# Mutating a minibinder against a DUF4304 domain-containing protein

The target is a DUF4304 domain-containing protein from Phenylobacterium sp.

Target sequence: MTRLSYTRALDNLLLPLGFERQKNMWTRVSGDIVEQLNLKKSWVDGSVTVNLFAKDRETERIIKTIPCKHPLWIIQYGVRFPQLIEGSDGRDLWWKNNPEGPAEVAGLAQRYALPWFASVVSLEDQAREWYVVPAGRTGRSAGAVR

Starting binder: MRKRPGWVTITLILDGERYSLTFDFTPEGVVLSAESRKVFKKMPPKARKLMEEKLKEMGLLPVVQ

Backbone model:
Amino acid sequence: MTRLSYTRALDNLLLPLGFERQKNMWTRVSGDIVEQLNLKKSWVDGSVTVNLFAKDRETERIIKTIPCKHPLWIIQYGVRFPQLIEGSDGRDLWWKNNPEGPAEVAGLAQRYALPWFASVVSLEDQAREWYVVPAGRTGRSAGAVR
Amino acid sequence: MRKRPGWVTITLILDGERYSLTFDFTPEGVVLSAESRKVFKKMPPKARKLMEEKLKEMGLLPVVQ
Repeated sequence: MTRLSYTRALDNLLLPLGFERQKNMWTRVSGDIVEQLNLKKSWVDGSVTVNLFAKDRETERIIKTIPCKHPLWIIQYGVRFPQLIEGSDGRDLWWKNNPEGPAEVAGLAQRYALPWFASVVSLEDQAREWYVVPAGRTGRSAGAVR
Repeated sequence: MRKRPGWVTITLILDGERYSLTFDFTPEGVVLSAESRKVFKKMPPKARKLMEEKLKEMGLLPVVQ
């Protein structure tokens, strides 16, 4: 009787979609954006939560190649998984170590995390509607660096 | 309409220096962290002008004013 782990459940969802895993981090490059999902484990009680990140691919390439004389920008978006879940008040939501947790977290990742990644790389996001501050229009890539 | 949760960190690398500002998206609005506020106030004029132009482009300039 083998229990489904959180890592295995996320592997089953994310690896077919082109993510690569290193430890508790799943990473996929989508055009100019590096998408990351992190499974974070609490040291207090072993519960888990999920963090999502998206950052500009081009800036990392330029920094690794040579020092640039022009200003360089790194823009990173992040969100904690509970902040995305419908019906949540945005407070911390951690899944306990129980048999149903892994499948539940993977299902929530499919329902909430994948659309969040898509919203970051969408061309319509150029007009971005933030909670308080309207997004500007910046052409093909808002975070592009020269 | 669904609010956009999370945060954004904007880092400027200029003349070998790194300046990072983190904007948190809360139900009450977009908030600049206290540490980021210190970083912004201490930025040299050249870096600060570039950061202000980037923040205006992203719609975040009012948060630092």

All structures and outcomes here are computational predictions, unconfirmed by experiment.

## The binder's loops

The first mutant, P5S with V63L, is predicted to weaken binding relative to the starting design. P5, in the binder's N-terminal loop, rests against target V79 and Q83, whereas serine only grazes them and the binder shifts. Losing the nonpolar ring is a plausible cause, though V63L, off the interface in helix 3, may contribute.

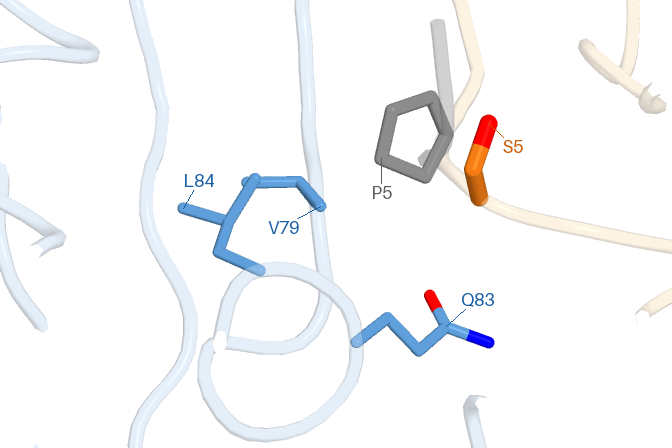
P5S beside target V79, Q83 and L84, with the old side chain gray, the new one orange and target residues blue. These views use one predicted model apiece and draw its polar contacts as dashes; the text follows the consensus of the predictions, so the two can differ.

P27F is predicted to be harmful. Neither residue at this loop position holds a contact with the target, so contacts don't explain the result. The binder does move, perhaps because proline helps set the loop's shape.

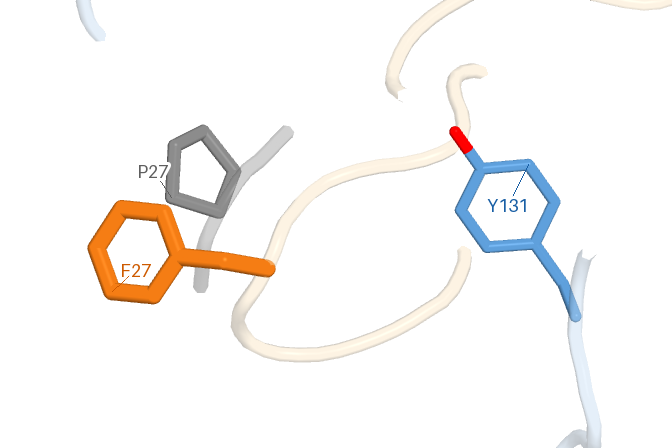
P27F, shown with target Y131.

Combining R4S with I13D is predicted to be damaging. Loop residue R4 lies against target W130, and serine trades that for a backbone hydrogen bond to target Q83 in an altered pose. In strand 1, D13 keeps the backbone pairing with target L72. Either the lost tryptophan contact or aspartate's poor fit to strands could be responsible.

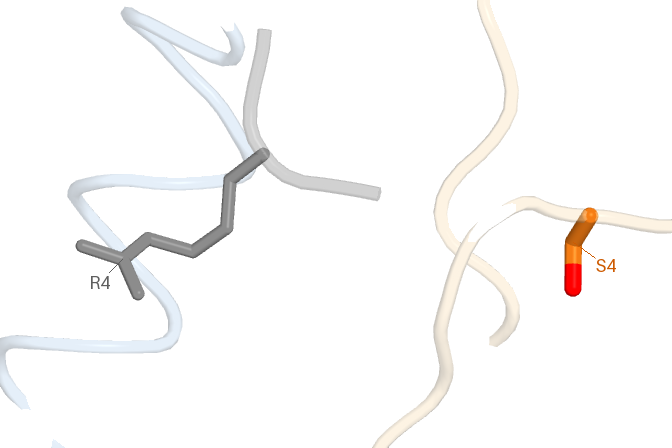
R4S, with the old binder laid onto the new pose.

R2P with K3R is predicted to strengthen binding. Position 2 has no stable target contact either way, but R3 keeps lysine's contact with target Y131 and also reaches target V132. Arginine's broader end may cover this target loop better, and proline may stiffen the binder's terminus, but their effects can't be separated. Both mutations carry forward into the incumbent, the best design so far.

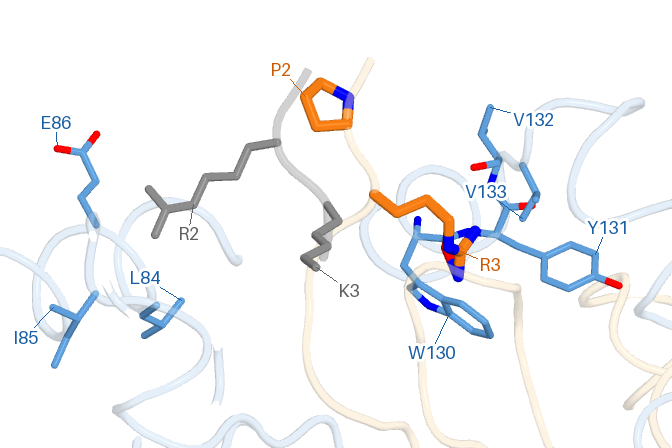
K3R and R2P, with target residues including W130, Y131 and V132.

## Strand 1 and the loop leading into it

T11Y is predicted to be tolerated, without a gain that would replace the incumbent. Although the binder shifts, tyrosine leans on target I74 and pairs with its backbone just as threonine does. That pairing needs no particular side chain, which may explain the tolerance.

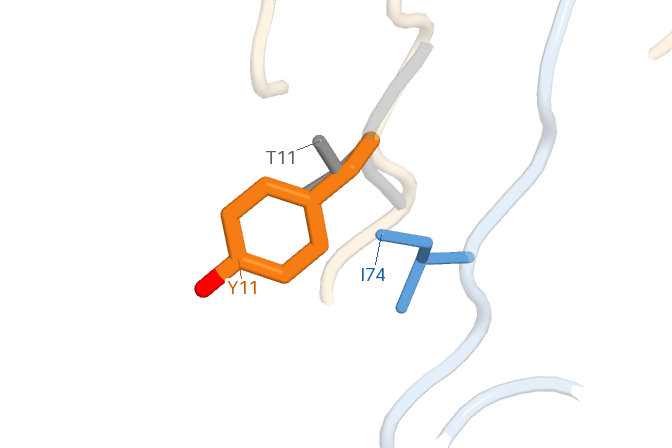
T11Y next to target I74.

The pair P5E and V30N is predicted to weaken binding greatly. E5 makes a backbone hydrogen bond to target Q83 but gives up target V79. In strand 3, V30 sits against target Y131, while asparagine only skims Y131 and V132. The repositioned binder also loses a hydrogen bond from R4 to target S119. Both mutations put polar groups where nonpolar packing seems preferred.

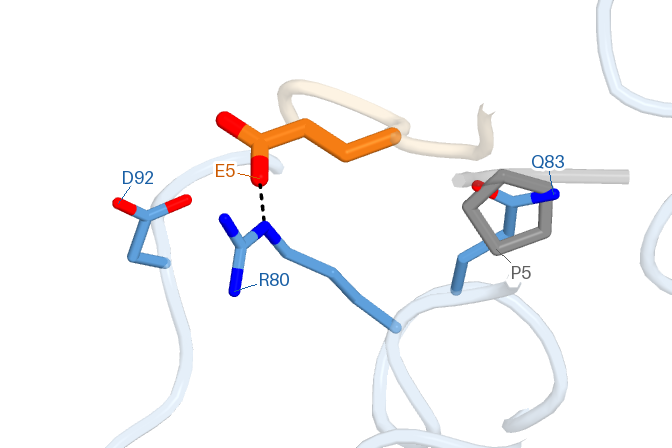
P5E near target R80, Q83 and D92, with the old binder laid onto the new pose.

V8R is predicted to be severely damaging. Valine in strand 1 nestles against the ring of target Y77, but arginine leaves it and merely brushes target Q76 and W130. The binder moves, and P5 comes away from target V79. A long, charged side chain probably cannot fit where the compact valine does.

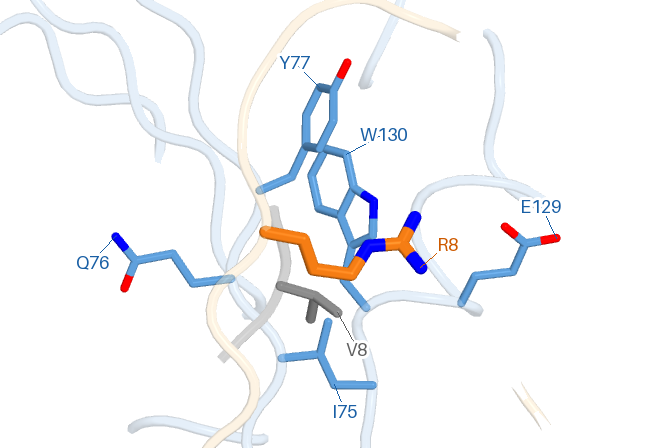
V8R among target residues including Q76, Y77 and W130.

Together, R4K and P5G are predicted to be very harmful. In the shifted pose, K4 holds neither target S119 nor W130, and G5 retains only a faint contact with target Q83. Glycine removes both packing surface and backbone rigidity, which may loosen the whole loop.

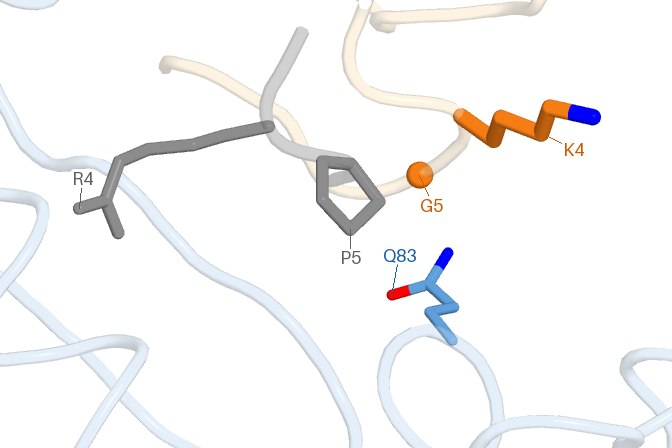
R4K and P5G near target Q83, with the old binder laid onto the new pose.

Weaker binding is predicted for T9V with L60I. V9 preserves strand 1's backbone hydrogen bond with target Q76, and position 60, in helix 3, has no persistent target contact before or after. The pose changes, but these contacts offer no clear cause.

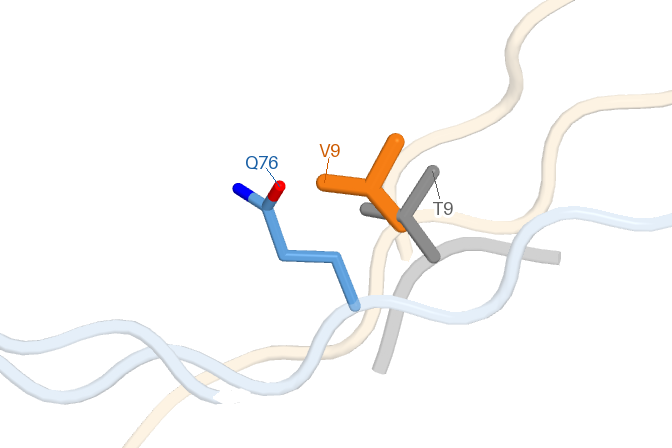
T9V opposite target Q76.

The mutant carrying R3K and T9I is predicted to be highly damaging. K3 exchanges target Y131 and V132 for packing and a salt bridge with target E129, plus backbone pairing with target W130. I9 still pairs with target Q76, but the binder shifts and P5 loses target V79. An attractive new salt bridge can thus accompany a poorer prediction overall, and neither mutation can be blamed alone.

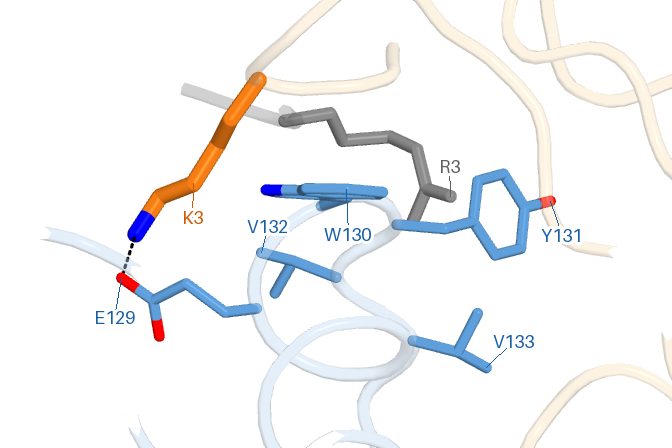
R3K alongside target E129, W130, Y131, V132 and V133.

On its own, R4K is predicted to weaken binding. Lysine keeps the hydrogen bond to target S119 and the contact with target W130, although the pose moves. Arginine's flat guanidinium group may simply suit the tryptophan ring better. The penalty is smaller than with P5G included, suggesting that glycine adds harm in that earlier mutant.

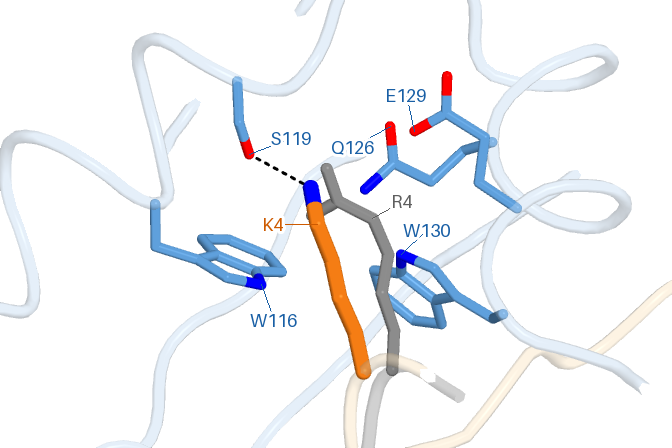
R4K with target residues including S119 and W130.

## Helix 2 and the strands and loops of the interface

R4Y plus M51E is predicted to be harmful. Y4 lies against target S119 and W130 but lacks arginine's hydrogen bond. In helix 2, methionine's packing against target W73 becomes a hydrogen bond from glutamate. The binder shifts and I13 gains contact with target I74, apparently too little to offset losing arginine, placing a charge beside W73, or both.

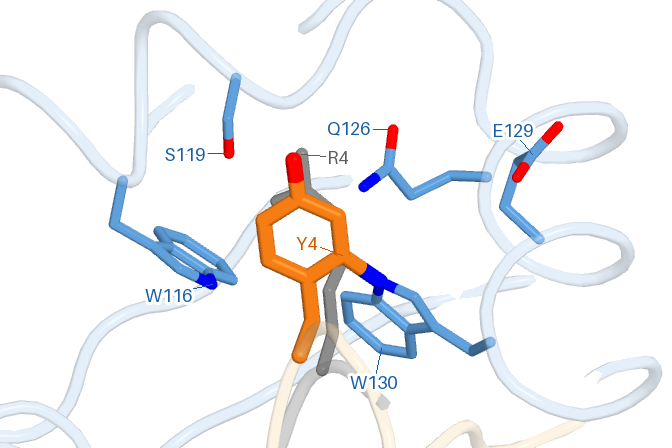
R4Y with target residues including W116, S119 and W130.

E57K is predicted to be advantageous. Glutamate at this helix 2 position has no lasting target contact, while K57 forms a backbone hydrogen bond to target R128. As the binder resettles, M1 meets target E129 and F25 meets target A127, though T11 stops packing against target I74. Reversing the charge may also ease repulsion from nearby target E124. E57K joins R2P and K3R in the incumbent.

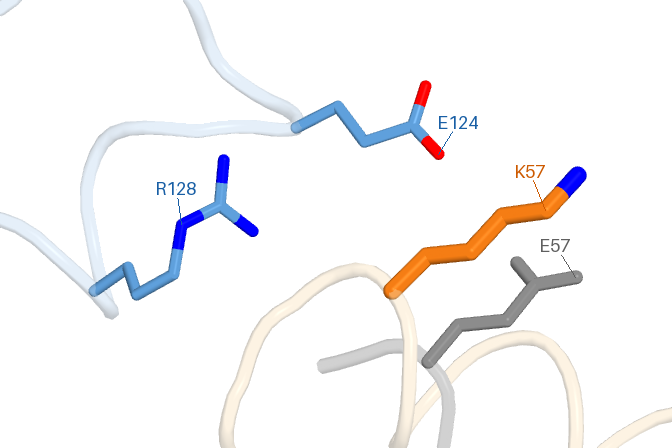
E57K near target E124 and R128.

M1P with I10V is predicted to be harmless but no improvement, so the incumbent stands. Proline drops the terminal methionine's contact with target E129, while valine in strand 1 still reaches target W73. The terminal contact appears dispensable.

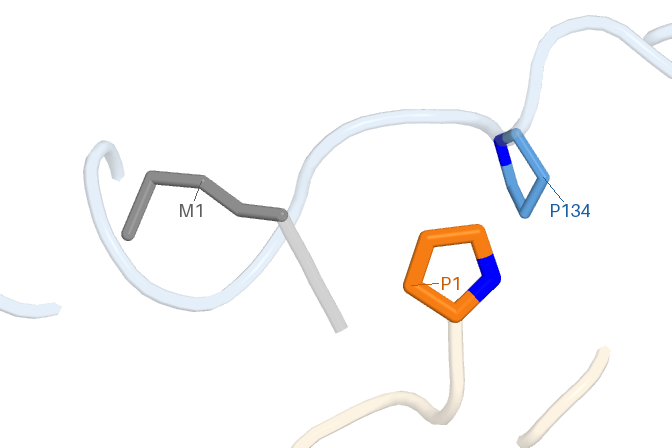
M1P near target P134, with the old binder laid onto the new pose.

Pairing I10V with E35K leaves predicted binding about the same, and neither is kept. V10 again meets target W73, position 35 in helix 1 stays off the interface, and M1 loses target E129. Both I10V mutants suggest that a slightly smaller branched side chain suffices here.

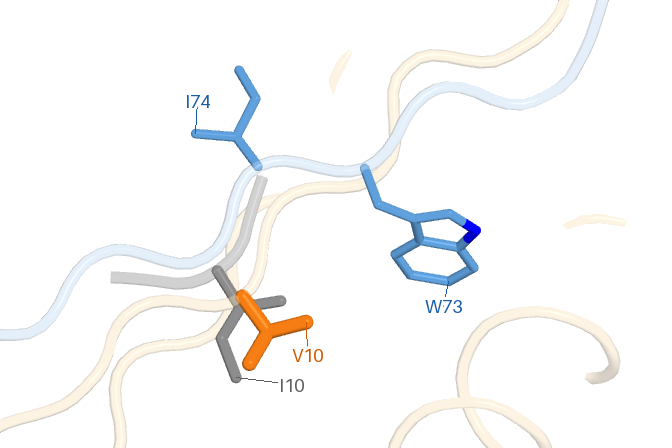
I10V beside target W73 and I74.

E28I and G29A together are predicted to be tolerated, leaving the incumbent in place. Loop position 28 engages the target in neither form, and A29, in strand 3, loses glycine's glancing contact with target Y131. Elsewhere P62 gains target V133, while M1 loses target E129 and W7 loses target R80. These changes may be minor or may cancel out.

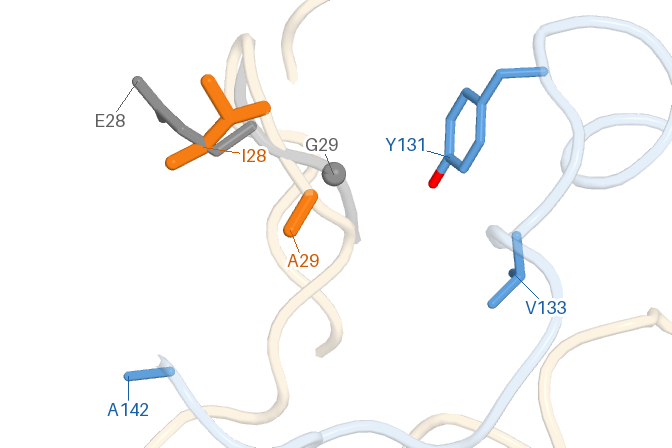
E28I and G29A with target Y131, V133 and A142.

K54M is predicted to weaken binding sharply. This helix 2 lysine lies along target W73 and forms a salt bridge with target E124, and methionine reproduces only the packing. P5 also loses target V79 and L84, and F25 loses target A127. The charge pair probably helps seat the wider interface.

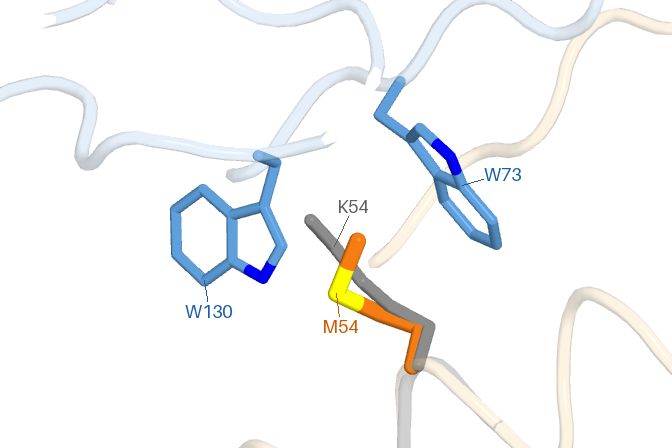
K54M near target W73 and W130, with the old binder laid onto the new pose.

## The whole interface

The best design carries R2P, K3R and E57K, and is predicted to bind much more strongly than the starting binder.

Final binder: MPRRPGWVTITLILDGERYSLTFDFTPEGVVLSAESRKVFKKMPPKARKLMEEKLKKMGLLPVVQ

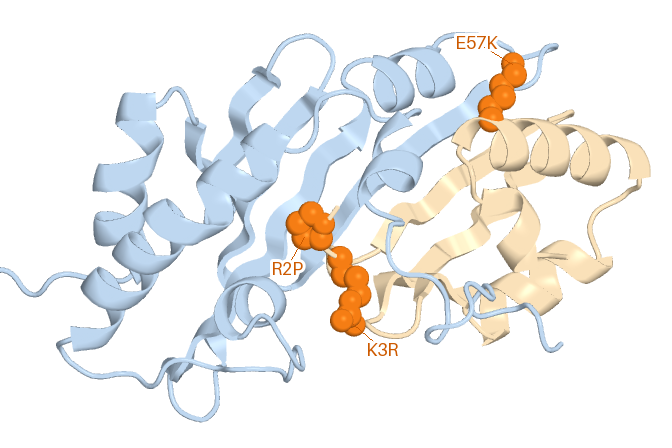
The final complex, with the target pale blue, the binder pale orange and side chains that differ from the start as orange spheres.

The predictions favor a binder strand whose backbone pairs, through positions 7, 9, 11 and 13, with target G78, Q76, I74 and L72. Along it they favor a compact nonpolar residue at 8 against target Y77 and isoleucine or valine at 10 against target W73, with room for tyrosine at 11. Binder W7 covers target F53, V79 and R80, while binder L12, L14, F25, L50 and M58 add hydrophobic packing, though none of these is tested by mutation.

In the N-terminal loop, the preferred residues are arginine at 4 against target W130 and proline at 5 against target V79 and Q83. P2 and R3 are favored as a pair, although R3's contacts do not persist in the final model. On helix 2, the predictions favor lysines at 54 and 57, facing target E124 and R128.

The clearest things to avoid are arginine at 8, loss of the charge at 54, lysine at 4 and phenylalanine in place of P27. Polar replacements for binder P5, I13, V30 or M51, glycine at 5, and valine or isoleucine at 9 also look unfavorable, but that evidence comes only from double mutants.